Heavy-chain changes in an antibody Fv against a DUF4248 protein

The target is a DUF4248 domain-containing protein from Bacteroidaceae: MFDGLPEKGYICIKTKRTYMENFQIRSYGKSELALCYSPDITESAARRKLMRWIDRKPGLMGAMRAAGYNELSHTFLPLEVKLIVEALGEP

The starting antibody Fv has a heavy chain (HC) and a light chain (LC), each numbered sequentially: VH: QVQLVQSGAEVKKPGASVKVSCKAFGYDFTDYLIHWVRQAPGQGLEWVGWIIFLYNVTNYAQKFQGRVTMTRDTSISTAYMELSRLRSDDTAVYYCARSPIRTTAGPYLDYWGQGTMVTVSS VL: DIQMTQSPSSVSASVGDRVTIACRASQSVGSKLNWYQQRPGKAPQLLIYAASRLQSGVPSRFSGSGSGTDFTLTINSLQPEDFATYYCQQSSSSPLTFGGGTKLEIK

The two are predicted to dock like this:
């Protein structure tokens, strides 16, 4: 499957970028978005890596909290995804 | 020393648009959100939305979604709020105010502009 | 949306009095509750943030307390310059919402 087909996160990024369409701002699962950024590692490792990048980016976690970020949620809301993408770049 | 200076009063007809500016002085505006809050004559305070200068991201109250646009020009430390398709009940003083980004306390509006009166009269 | 209810809507008091103003949220806001003072014809000014933290430059006669849904602003030893309208405001969730205000008048 992975050898002959694009990974889930890769397909999402490639499809949205291939025809000059921007990365789509929508709700994402935290693991879903994390795998878009780091498709070659486990879900848990990808999530930890993405959260570390968010924590290290100047002002980003503060902005997400101002947007109502819920640490316990399994998803990023569209505004949170927009903040992550503006700060880190599209996956 | 921290100061937010807003553009002057505006008189508009229904259906027009208005763009209010808010120039920041005396601090690094990239460490702050800019909020817009309005107050109709004799009424309370109503939050319109915020913009993050650092990432150029906006968040609007639902009632203004589709009619408000918040922008910024980092080269002149200035935020803008544009409200379109004006109605008489948009008559209010529009304030800009800042809040720190780096806080766990949630937004608190520590310094405010002087306000901009927008009058919409038919 | 979180509705913020202030009481009373107005209060008359004398210089030197202790005044309390209540604010109730329709759901818990934790400690994410701010208080503002607005003098006639002026922009609001922050008094208290995070329920009980005094903003720099605000006199110590102002204090805030509460958590969850019920909050109080207290002015000890009311001064002539304290005539204003006071607003609470929650920052727990978007949209940010304000109470309806409490007008403080001197007798």
């Amino acid at each position: 499957m992975f050898d002959g087909l694009p990974e889930k996160g890769y397909i999402c990024i490639k499809t949205k970028r291939t025809y000059m369409e921007n990365f789509q701002i929508r709700s994402y699962g935290k693991s879903e978005l994390a795998l878009c950024y780091s498709p070659d590692i486990t879900e848990s490792a990808a999530r930890r890596k993405l959260m570390r990048w968010i924590d290290r980016k100047p002002g980003l976690m503060g902005a997400m909290r101002a947007a109502g970020y819920n640490e316990l949620s399994h998803t990023f809301l569209p505004l949170e995804v927009k903040l992550i993408v503006e700060a880190l770049g599209e996956p | 020393q921290v100061q937010l200076v807003q553009s002057g009063a505006e008189v508009k007809k229904p259906g027009a648009s208005v763009k209010v500016s808010c120039k920041a002085f005396g601090y690094d505006f990239t460490d702050y959100l800019i909020h817009w809050v309005r107050q109709a004559p004799g009424q309370g305070l109503e939050w319109v939305g915020w913009i993050i200068f650092l990432y150029n991201v906006t968040n609007y109250a639902q009632k203004f979604q589709g009619r408000v646009t918040m922008t910024r020009d980092t080269s002149i430390s200035t935020a803008y709020m544009e409200l379109s398709r004006l109605r008489s009940d948009d008559t209010a003083v529009y304030y800009c105010a800042r809040s720190p980004i780096r806080t766990t306390a949630g937004p608190y509006l520590d310094y405010w502009g002087q306000g901009t009166m927008v009058t919409v009269s038919s | 949306d979180i509705q913020m209810t202030q009481s009373p809507s107005s209060v008359s008091a004398s210089v030197g009095d202790r005044v309390t103003i209540a604010c109730r949220a329709s759901q818990s806001v934790g400690s994410k509750l701010n208080w503002y003072q607005q003098r006639p014809g002026k922009a609001p000014q922050l008094l208290i943030y995070a329920a009980s933290r005094l903003q720099s430059g605000v006199p110590s006669r102002f204090s805030g307390s509460g958590s969850g849904t019920d909050f109080t602003l207290t002015i000890n030893s009311l001064q002539p310059e304290d005539f204003a309208t006071y607003y609470c405001q929650q920052s727990s969730s978007s949209p940010l919402t304000f109470g309806g205000g409490t007008k403080l008048e001197i007798k």

All structures here are modelled, so every effect on binding is a prediction rather than a measurement.

What happens when the first round makes the change HC Ile101→Ser in CDR-H3? The modelled interaction gets weaker than in the starting design, which remains the reference, the best design so far. Isoleucine lies against Gly59 and Gly62 of the target, while the serine variant cannot be placed on the target with confidence. Glycines leave the backbone exposed for a neighbour to cover, and a short, polar serine is probably ill suited to that job.

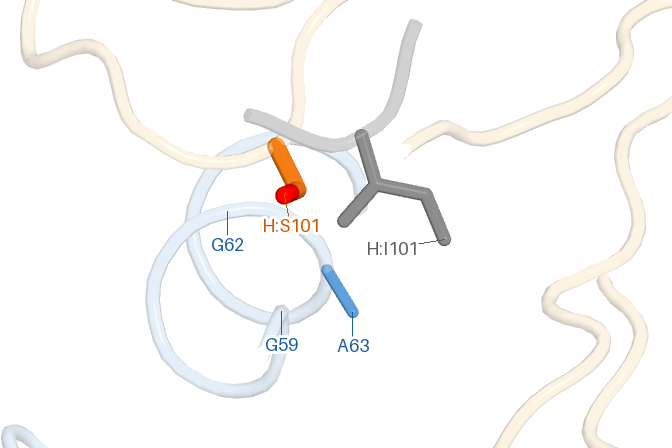
HC Ile101→Ser beside target Gly59, Gly62 and Ala63, with the old side chain gray, the new one orange and the target's residues blue. In every panel, a dashed line is a polar contact in that particular model; the description keeps to bonds found in a majority of the models.

How does the design respond to HC Ile52→Val in CDR-H2? It outperforms the reference by a wide margin in silico and takes its place. Both side chains rest on Ala63 in a target helix, so the contacts alone do not explain the gain. Valine keeps the branched, nonpolar character of isoleucine with one carbon fewer, which may let the loop sit more comfortably against the helix.

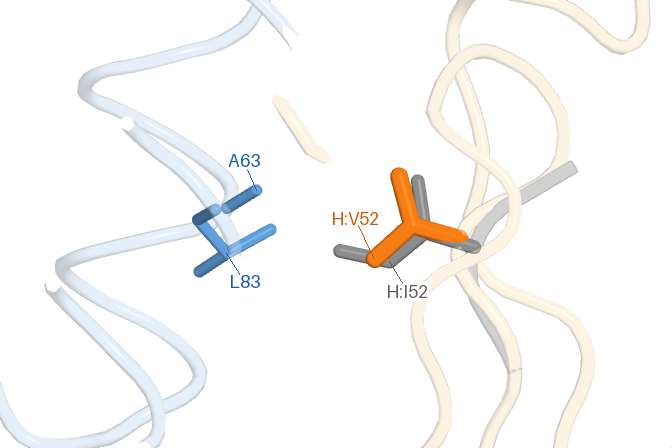
HC Ile52→Val with target Ala63 and Leu83.

With HC Val52 carried forward, what comes of pairing HC Tyr55→Trp in CDR-H2 with HC Thr104→Ser in CDR-H3? The pair is predicted to diminish binding greatly. In the reference, the tyrosine hydrogen-bonds to the backbone of target Pro58 and touches Leu60, Glu86 and Ala87, while the threonine meets target Arg65. The variant yields no reliable complex. Tryptophan is bulkier and lacks the hydroxyl, and serine gives up a methyl group; either could be responsible.

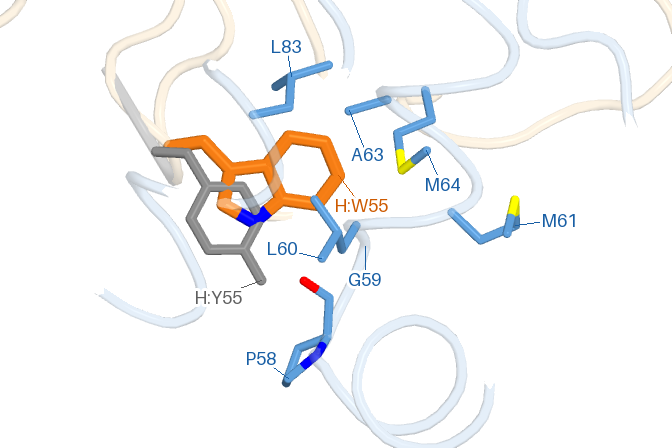
HC Tyr55→Trp laid onto the earlier design's pose, near target Pro58, Leu60, Ala63 and Leu83.

Suppose CDR-H3 takes both HC Thr104→Glu and HC Pro107→Tyr: where does the design land? It is far inferior by the score. The threonine and proline normally meet adjacent target residues, Arg65 and Ala66 respectively, and the placement of their replacements is uncertain. Glutamate could in principle pair with arginine, but nothing here shows that it does. Trading a compact, rigid proline for a large aromatic residue may also reshape the loop.

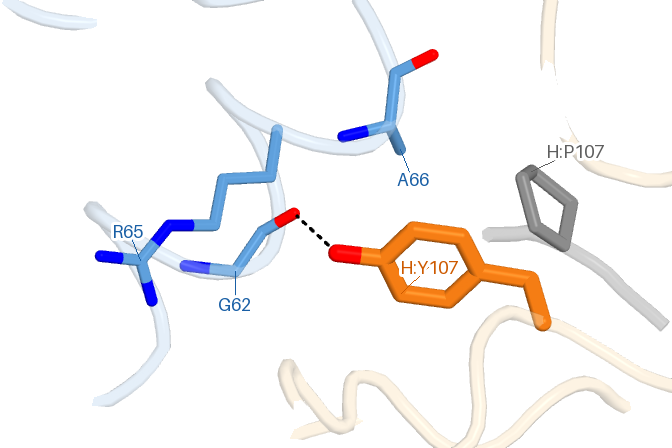
HC Pro107→Tyr near target Gly62, Arg65 and Ala66.

What about HC Trp50→Met in CDR-H2? The modelled interaction becomes much weaker, with no dependable bound arrangement. Tryptophan spans a nonpolar patch formed by target Ala66, Ala67 and Leu79. Methionine is hydrophobic too, but it is a thin, flexible chain, which suggests that this patch needs the breadth of the flat indole ring.

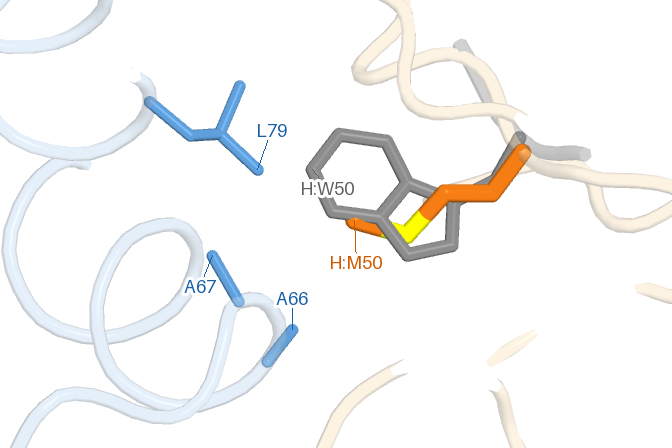
HC Trp50→Met facing target Ala66, Ala67 and Leu79.

How does HC Trp50→Ile fare alongside HC Thr104→Lys? This variant underperforms badly in silico. Its position on the target is unresolved, whereas the reference has tryptophan on the nonpolar patch and threonine against target Arg65. Isoleucine offers much less surface than tryptophan, and lysine could bring a positive charge close to the arginine. Both are plausible costs, and this round cannot separate them.

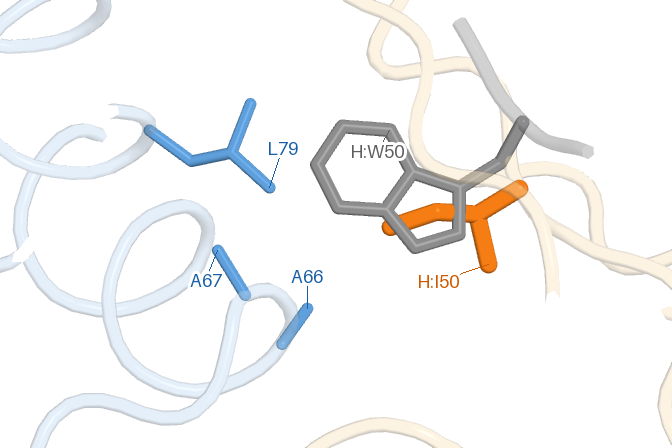
HC Trp50→Ile with target Ala66, Ala67 and Leu79.

Further along CDR-H2, what is the effect of HC Val57→Phe? The change is predicted to diminish binding sharply. Valine nestles against Lys82, Leu83 and Glu86 on one face of a target helix, where even charged residues offer nonpolar carbon along their side chains. No trustworthy complex emerges with phenylalanine, so crowding by the larger ring is only a reasonable guess.

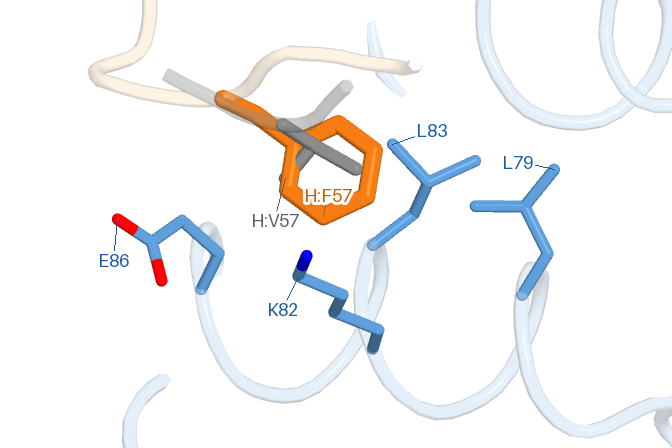
HC Val57→Phe beside target Leu79, Lys82, Leu83 and Glu86.

What follows from HC Tyr55→Phe, which removes a hydroxyl group? By the score, the result is far inferior. The reference tyrosine combines contacts to target Leu60, Glu86 and Ala87 with its hydrogen bond to the Pro58 backbone, while the variant finds no convincing position. Since phenylalanine keeps the ring, the likeliest explanation is the loss of that hydrogen bond.

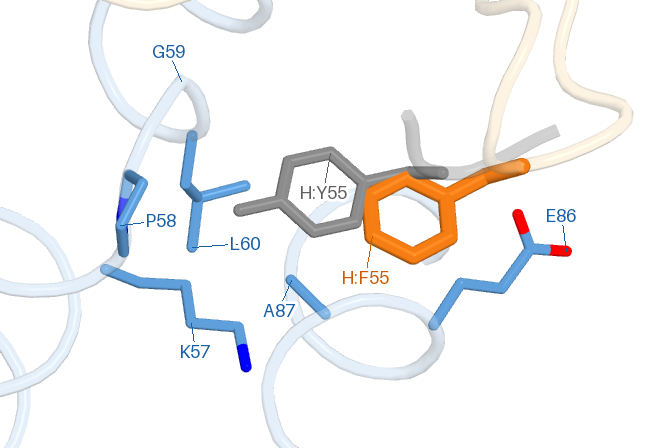
HC Tyr55→Phe among target Pro58, Leu60, Glu86 and Ala87.

And if HC Tyr55→Asn comes together with HC Val57→Met? The modelled interaction gets far weaker. The original residues together cover the target from the Pro58 loop to the helix bearing Lys82, Leu83 and Glu86, and the new complex is too uncertain to read. Asparagine can form hydrogen bonds but lacks the reach and ring of tyrosine, while methionine is longer and more flexible than valine. Neither can be singled out.

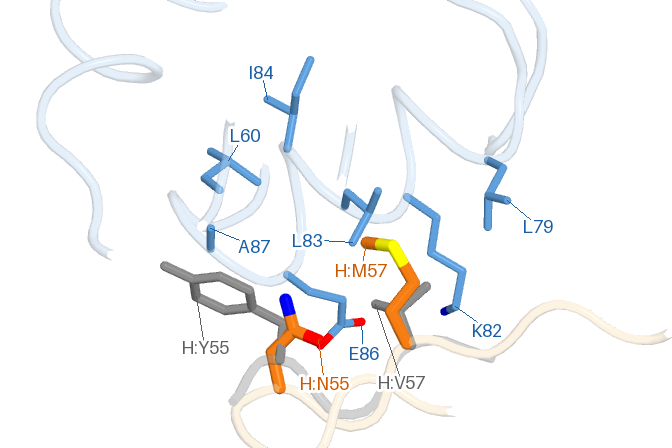
HC Tyr55→Asn and HC Val57→Met laid onto the earlier design's pose, near target Leu60, Lys82, Leu83, Glu86 and Ala87.

Back in CDR-H3, what does HC Ile101→Leu do? It is predicted to boost binding, and the reference now carries HC Leu101 as well as HC Val52. Isoleucine touches target Gly59 and Gly62, whereas leucine touches Gly59 and Ala63. The two side chains are isomers, so the gain probably comes from shape: branching farther from the backbone seems to bring nonpolar surface against the alanine's methyl group.

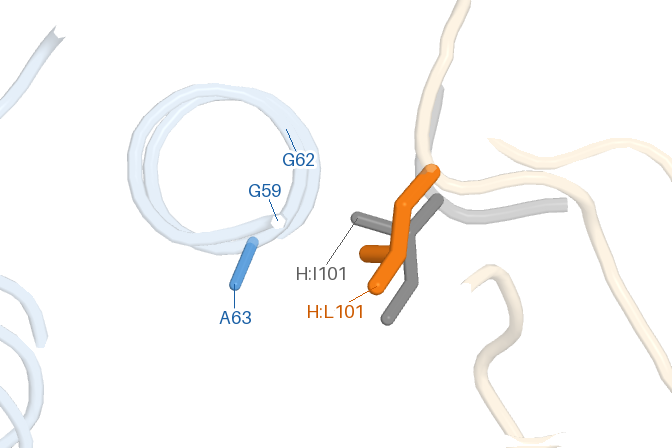
HC Ile101→Leu next to target Gly59, Gly62 and Ala63.

In this new setting, how does the reversal HC Val52→Ile turn out? It underperforms the reference heavily in silico, so valine stays. Either residue meets target Ala63, but contacts shift elsewhere: HC Leu33 picks up target Ala66, and HC Thr104 loses target Arg65. The extra carbon may nudge the antibody into a less favorable seat, in agreement with the earlier comparison at this position.

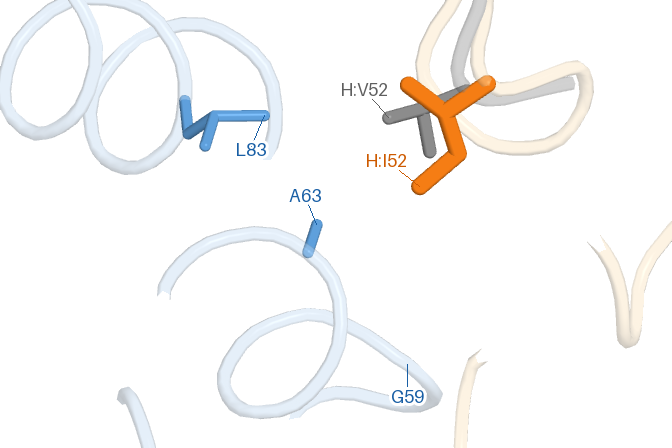
HC Val52→Ile with target Gly59, Ala63 and Leu83.

What should we expect from HC Leu33→Ile in CDR-H1 plus HC Thr58→Ile in CDR-H2? The combination is inferior by the score. Before and after, HC position 33 only grazes target Ala66, and HC position 58 only brushes target Leu79. These marginal contacts do not account for the decline, and neither change is kept.

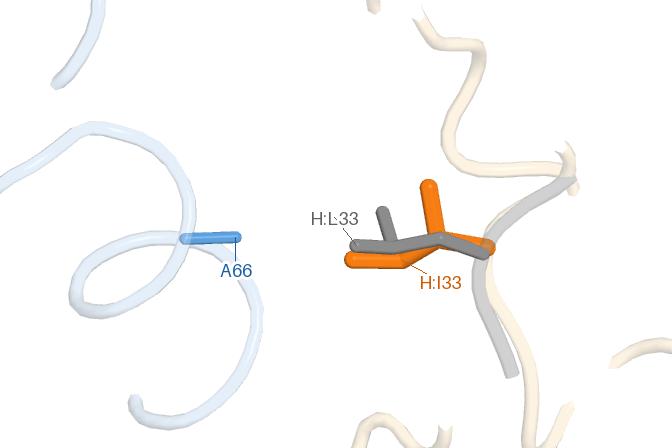
HC Leu33→Ile near target Ala66.

How do HC Val52→Ile and HC Tyr55→Phe behave in combination? Together they make the modelled interaction much weaker. Isoleucine still meets target Ala63. Phenylalanine keeps target Leu60 and Ala87 and adds Gly59 and Ala63, but loses both the contact and the hydrogen bond with Pro58. Elsewhere, HC Leu54 parts from target Pro58, HC Val57 from target Lys82, and HC Thr104 from target Arg65. Each change has been costly alone, so both probably contribute.

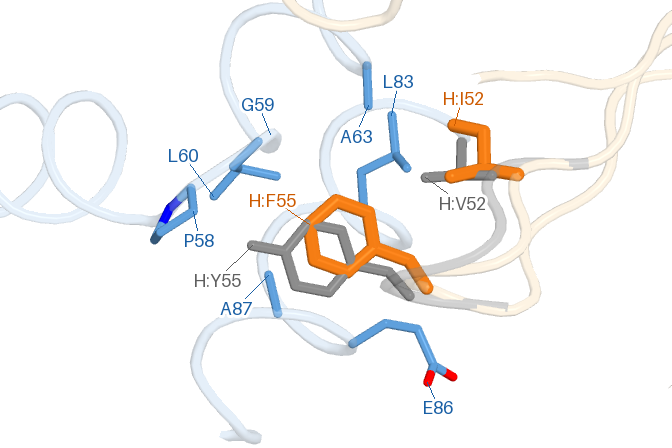
HC Tyr55→Phe and HC Val52→Ile with target Pro58, Gly59, Leu60, Ala63 and Ala87.

What results from HC Phe53→Pro in CDR-H2 with HC Arg102→Asp in CDR-H3? The design is superior by the score, and both changes join the reference. Neither position holds a lasting contact with the target, before or after. Around them, HC Leu33 gains target Ala66 and HC Tyr55 gains target Lys57, while HC Leu54 lets go of target Pro58. The effect looks indirect: proline may restrain its loop, or aspartate may suit a surface bearing lysine and arginine. The credit belongs to the pair.

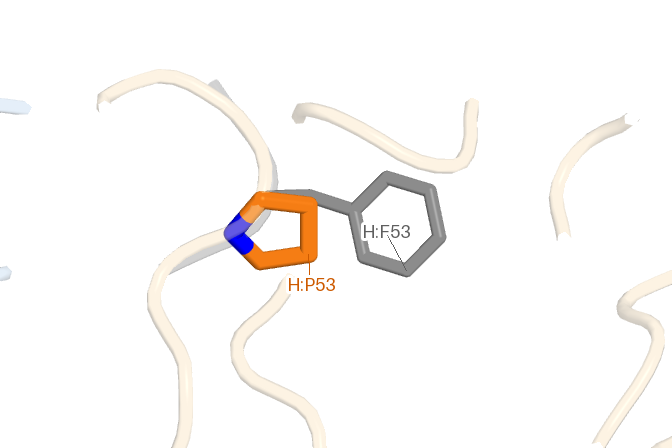
HC Phe53→Pro, with no target residue close enough to be drawn.

On that background, which way does HC Pro107→Asn move the design? It is predicted to diminish binding. Asparagine preserves the proline's contact with target Ala66 and even adds a hydrogen bond to its backbone, so the contacts do not explain the loss. A polar group must shed water to form such a bond, and CDR-H3 may also miss the rigidity of proline.

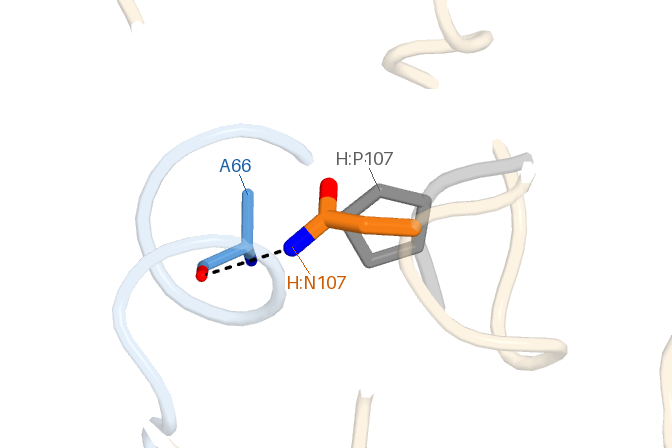
HC Pro107→Asn beside target Ala66.

What happens with HC Trp50→Ile on its own? The variant underperforms by a large margin in silico. Where tryptophan covers target Ala66, Ala67 and Leu79, isoleucine makes no persistent contact at all. Taken with the methionine result, this suggests that being hydrophobic is insufficient here, and that the side chain must also be large enough to span the patch.

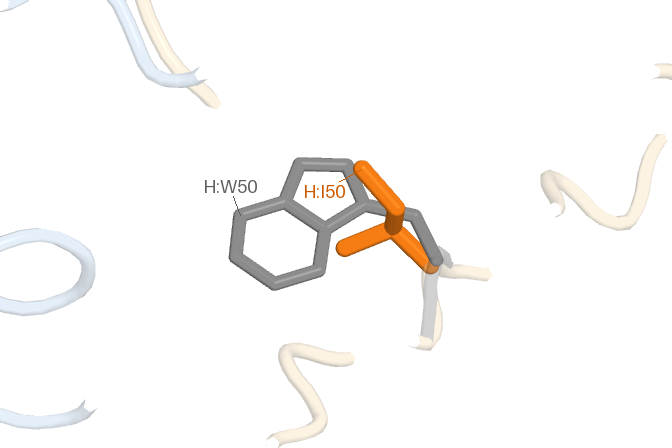
HC Trp50→Ile with the old binder laid onto the new pose and no target residue near enough to be drawn.

How does the interface take HC Tyr55→His? The modelled interaction weakens greatly. Histidine retains the hydrogen bond to the target's Pro58 backbone and the contacts with Lys57 and Ala87, but no longer touches Leu60 or Glu86. Phenylalanine offers a similar ring without the bond, and histidine offers the bond with a smaller ring, so the site appears to need both features as tyrosine arranges them.

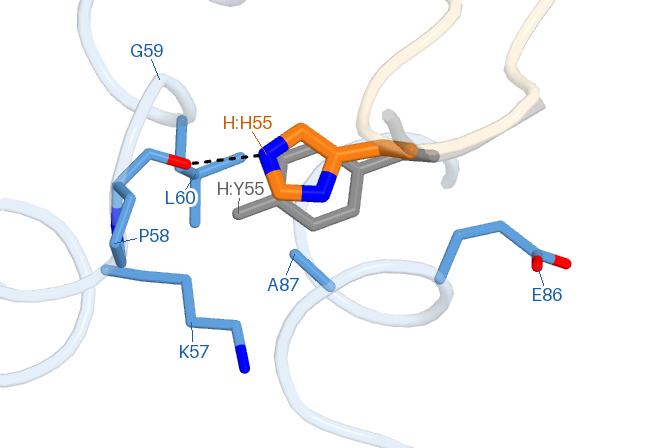
HC Tyr55→His among target Lys57, Pro58, Leu60, Glu86 and Ala87.

What if HC Tyr55→Phe is coupled with HC Val57→Tyr? These changes are predicted to diminish binding severely, and the reference stands. Phenylalanine loses the hydrogen bond and trades target Lys57, Leu60, Glu86 and Ala87 for contacts with Pro58 and Gly59. The new tyrosine keeps target Leu83 and Glu86 but drops Lys82. Although HC Leu101 gains target Gly62, HC Trp50 loses target Leu79 and HC Val52 loses target Ala63. A tyrosine two positions along apparently cannot stand in for the original.

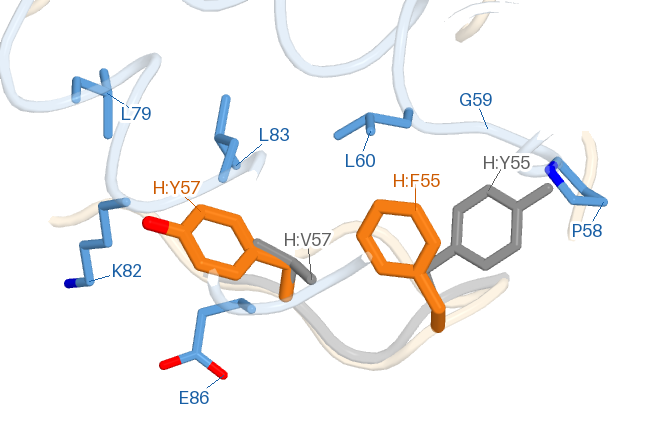
HC Tyr55→Phe and HC Val57→Tyr with the old binder laid onto the new pose, near target Pro58, Gly59, Lys82, Leu83 and Glu86.

The best design overall carries HC Ile52→Val, Phe53→Pro, Ile101→Leu and Arg102→Asp, with the LC unchanged. It far outperforms the start in silico, and its interface is modelled with confidence: VH: QVQLVQSGAEVKKPGASVKVSCKAFGYDFTDYLIHWVRQAPGQGLEWVGWIVPLYNVTNYAQKFQGRVTMTRDTSISTAYMELSRLRSDDTAVYYCARSPLDTTAGPYLDYWGQGTMVTVSS VL: DIQMTQSPSSVSASVGDRVTIACRASQSVGSKLNWYQQRPGKAPQLLIYAASRLQSGVPSRFSGSGSGTDFTLTINSLQPEDFATYYCQQSSSSPLTFGGGTKLEIK

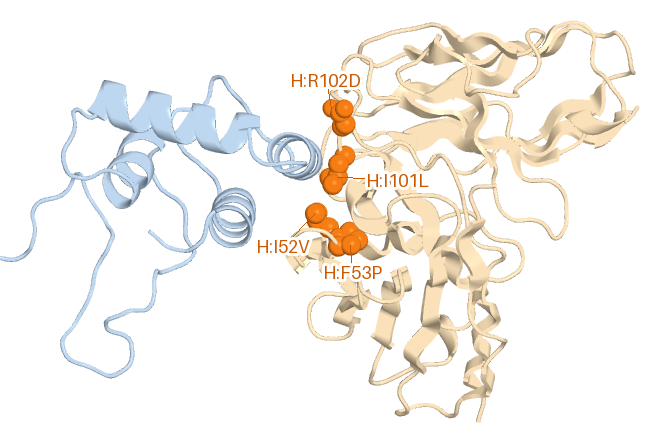
The whole final complex, with the target pale blue, the binder pale orange and the side chains that differ from the start as orange spheres.

So what does this target want from a binder? The predictions favor a closely fitted, largely nonpolar surface built mainly from CDR-H2 and CDR-H3, with two aromatic anchors. HC Trp50 supplies a broad ring over target Ala66, Ala67 and Leu79. HC Tyr55 supplies a hydrogen bond to the target's Pro58 backbone while lying against Lys57, Leu60, Glu86 and Ala87.

Around these anchors, the models prefer aliphatic side chains of particular shapes: a small valine at HC 52 and a leucine at HC 101, both against target Ala63, and a compact valine at HC 57 against target Lys82, Leu83 and Glu86. Proline is favored at HC 107, on target Ala66. HC Leu33, Asn59 and Thr104 complete the interface at target Ala66, Leu79 and Arg65 respectively, though no round isolates their preferences. HC Pro53 and Asp102 are favored as a pair, without steady contacts of their own.

The predictions argue against shrinking HC Trp50, giving up either the ring or the hydroxyl of HC Tyr55, adding bulk at HC 52 or 57, and placing a small polar residue at HC 101 or 107. On this surface, they favor side chains that fit closely, and an extra hydrogen bond does not necessarily pay for giving one up.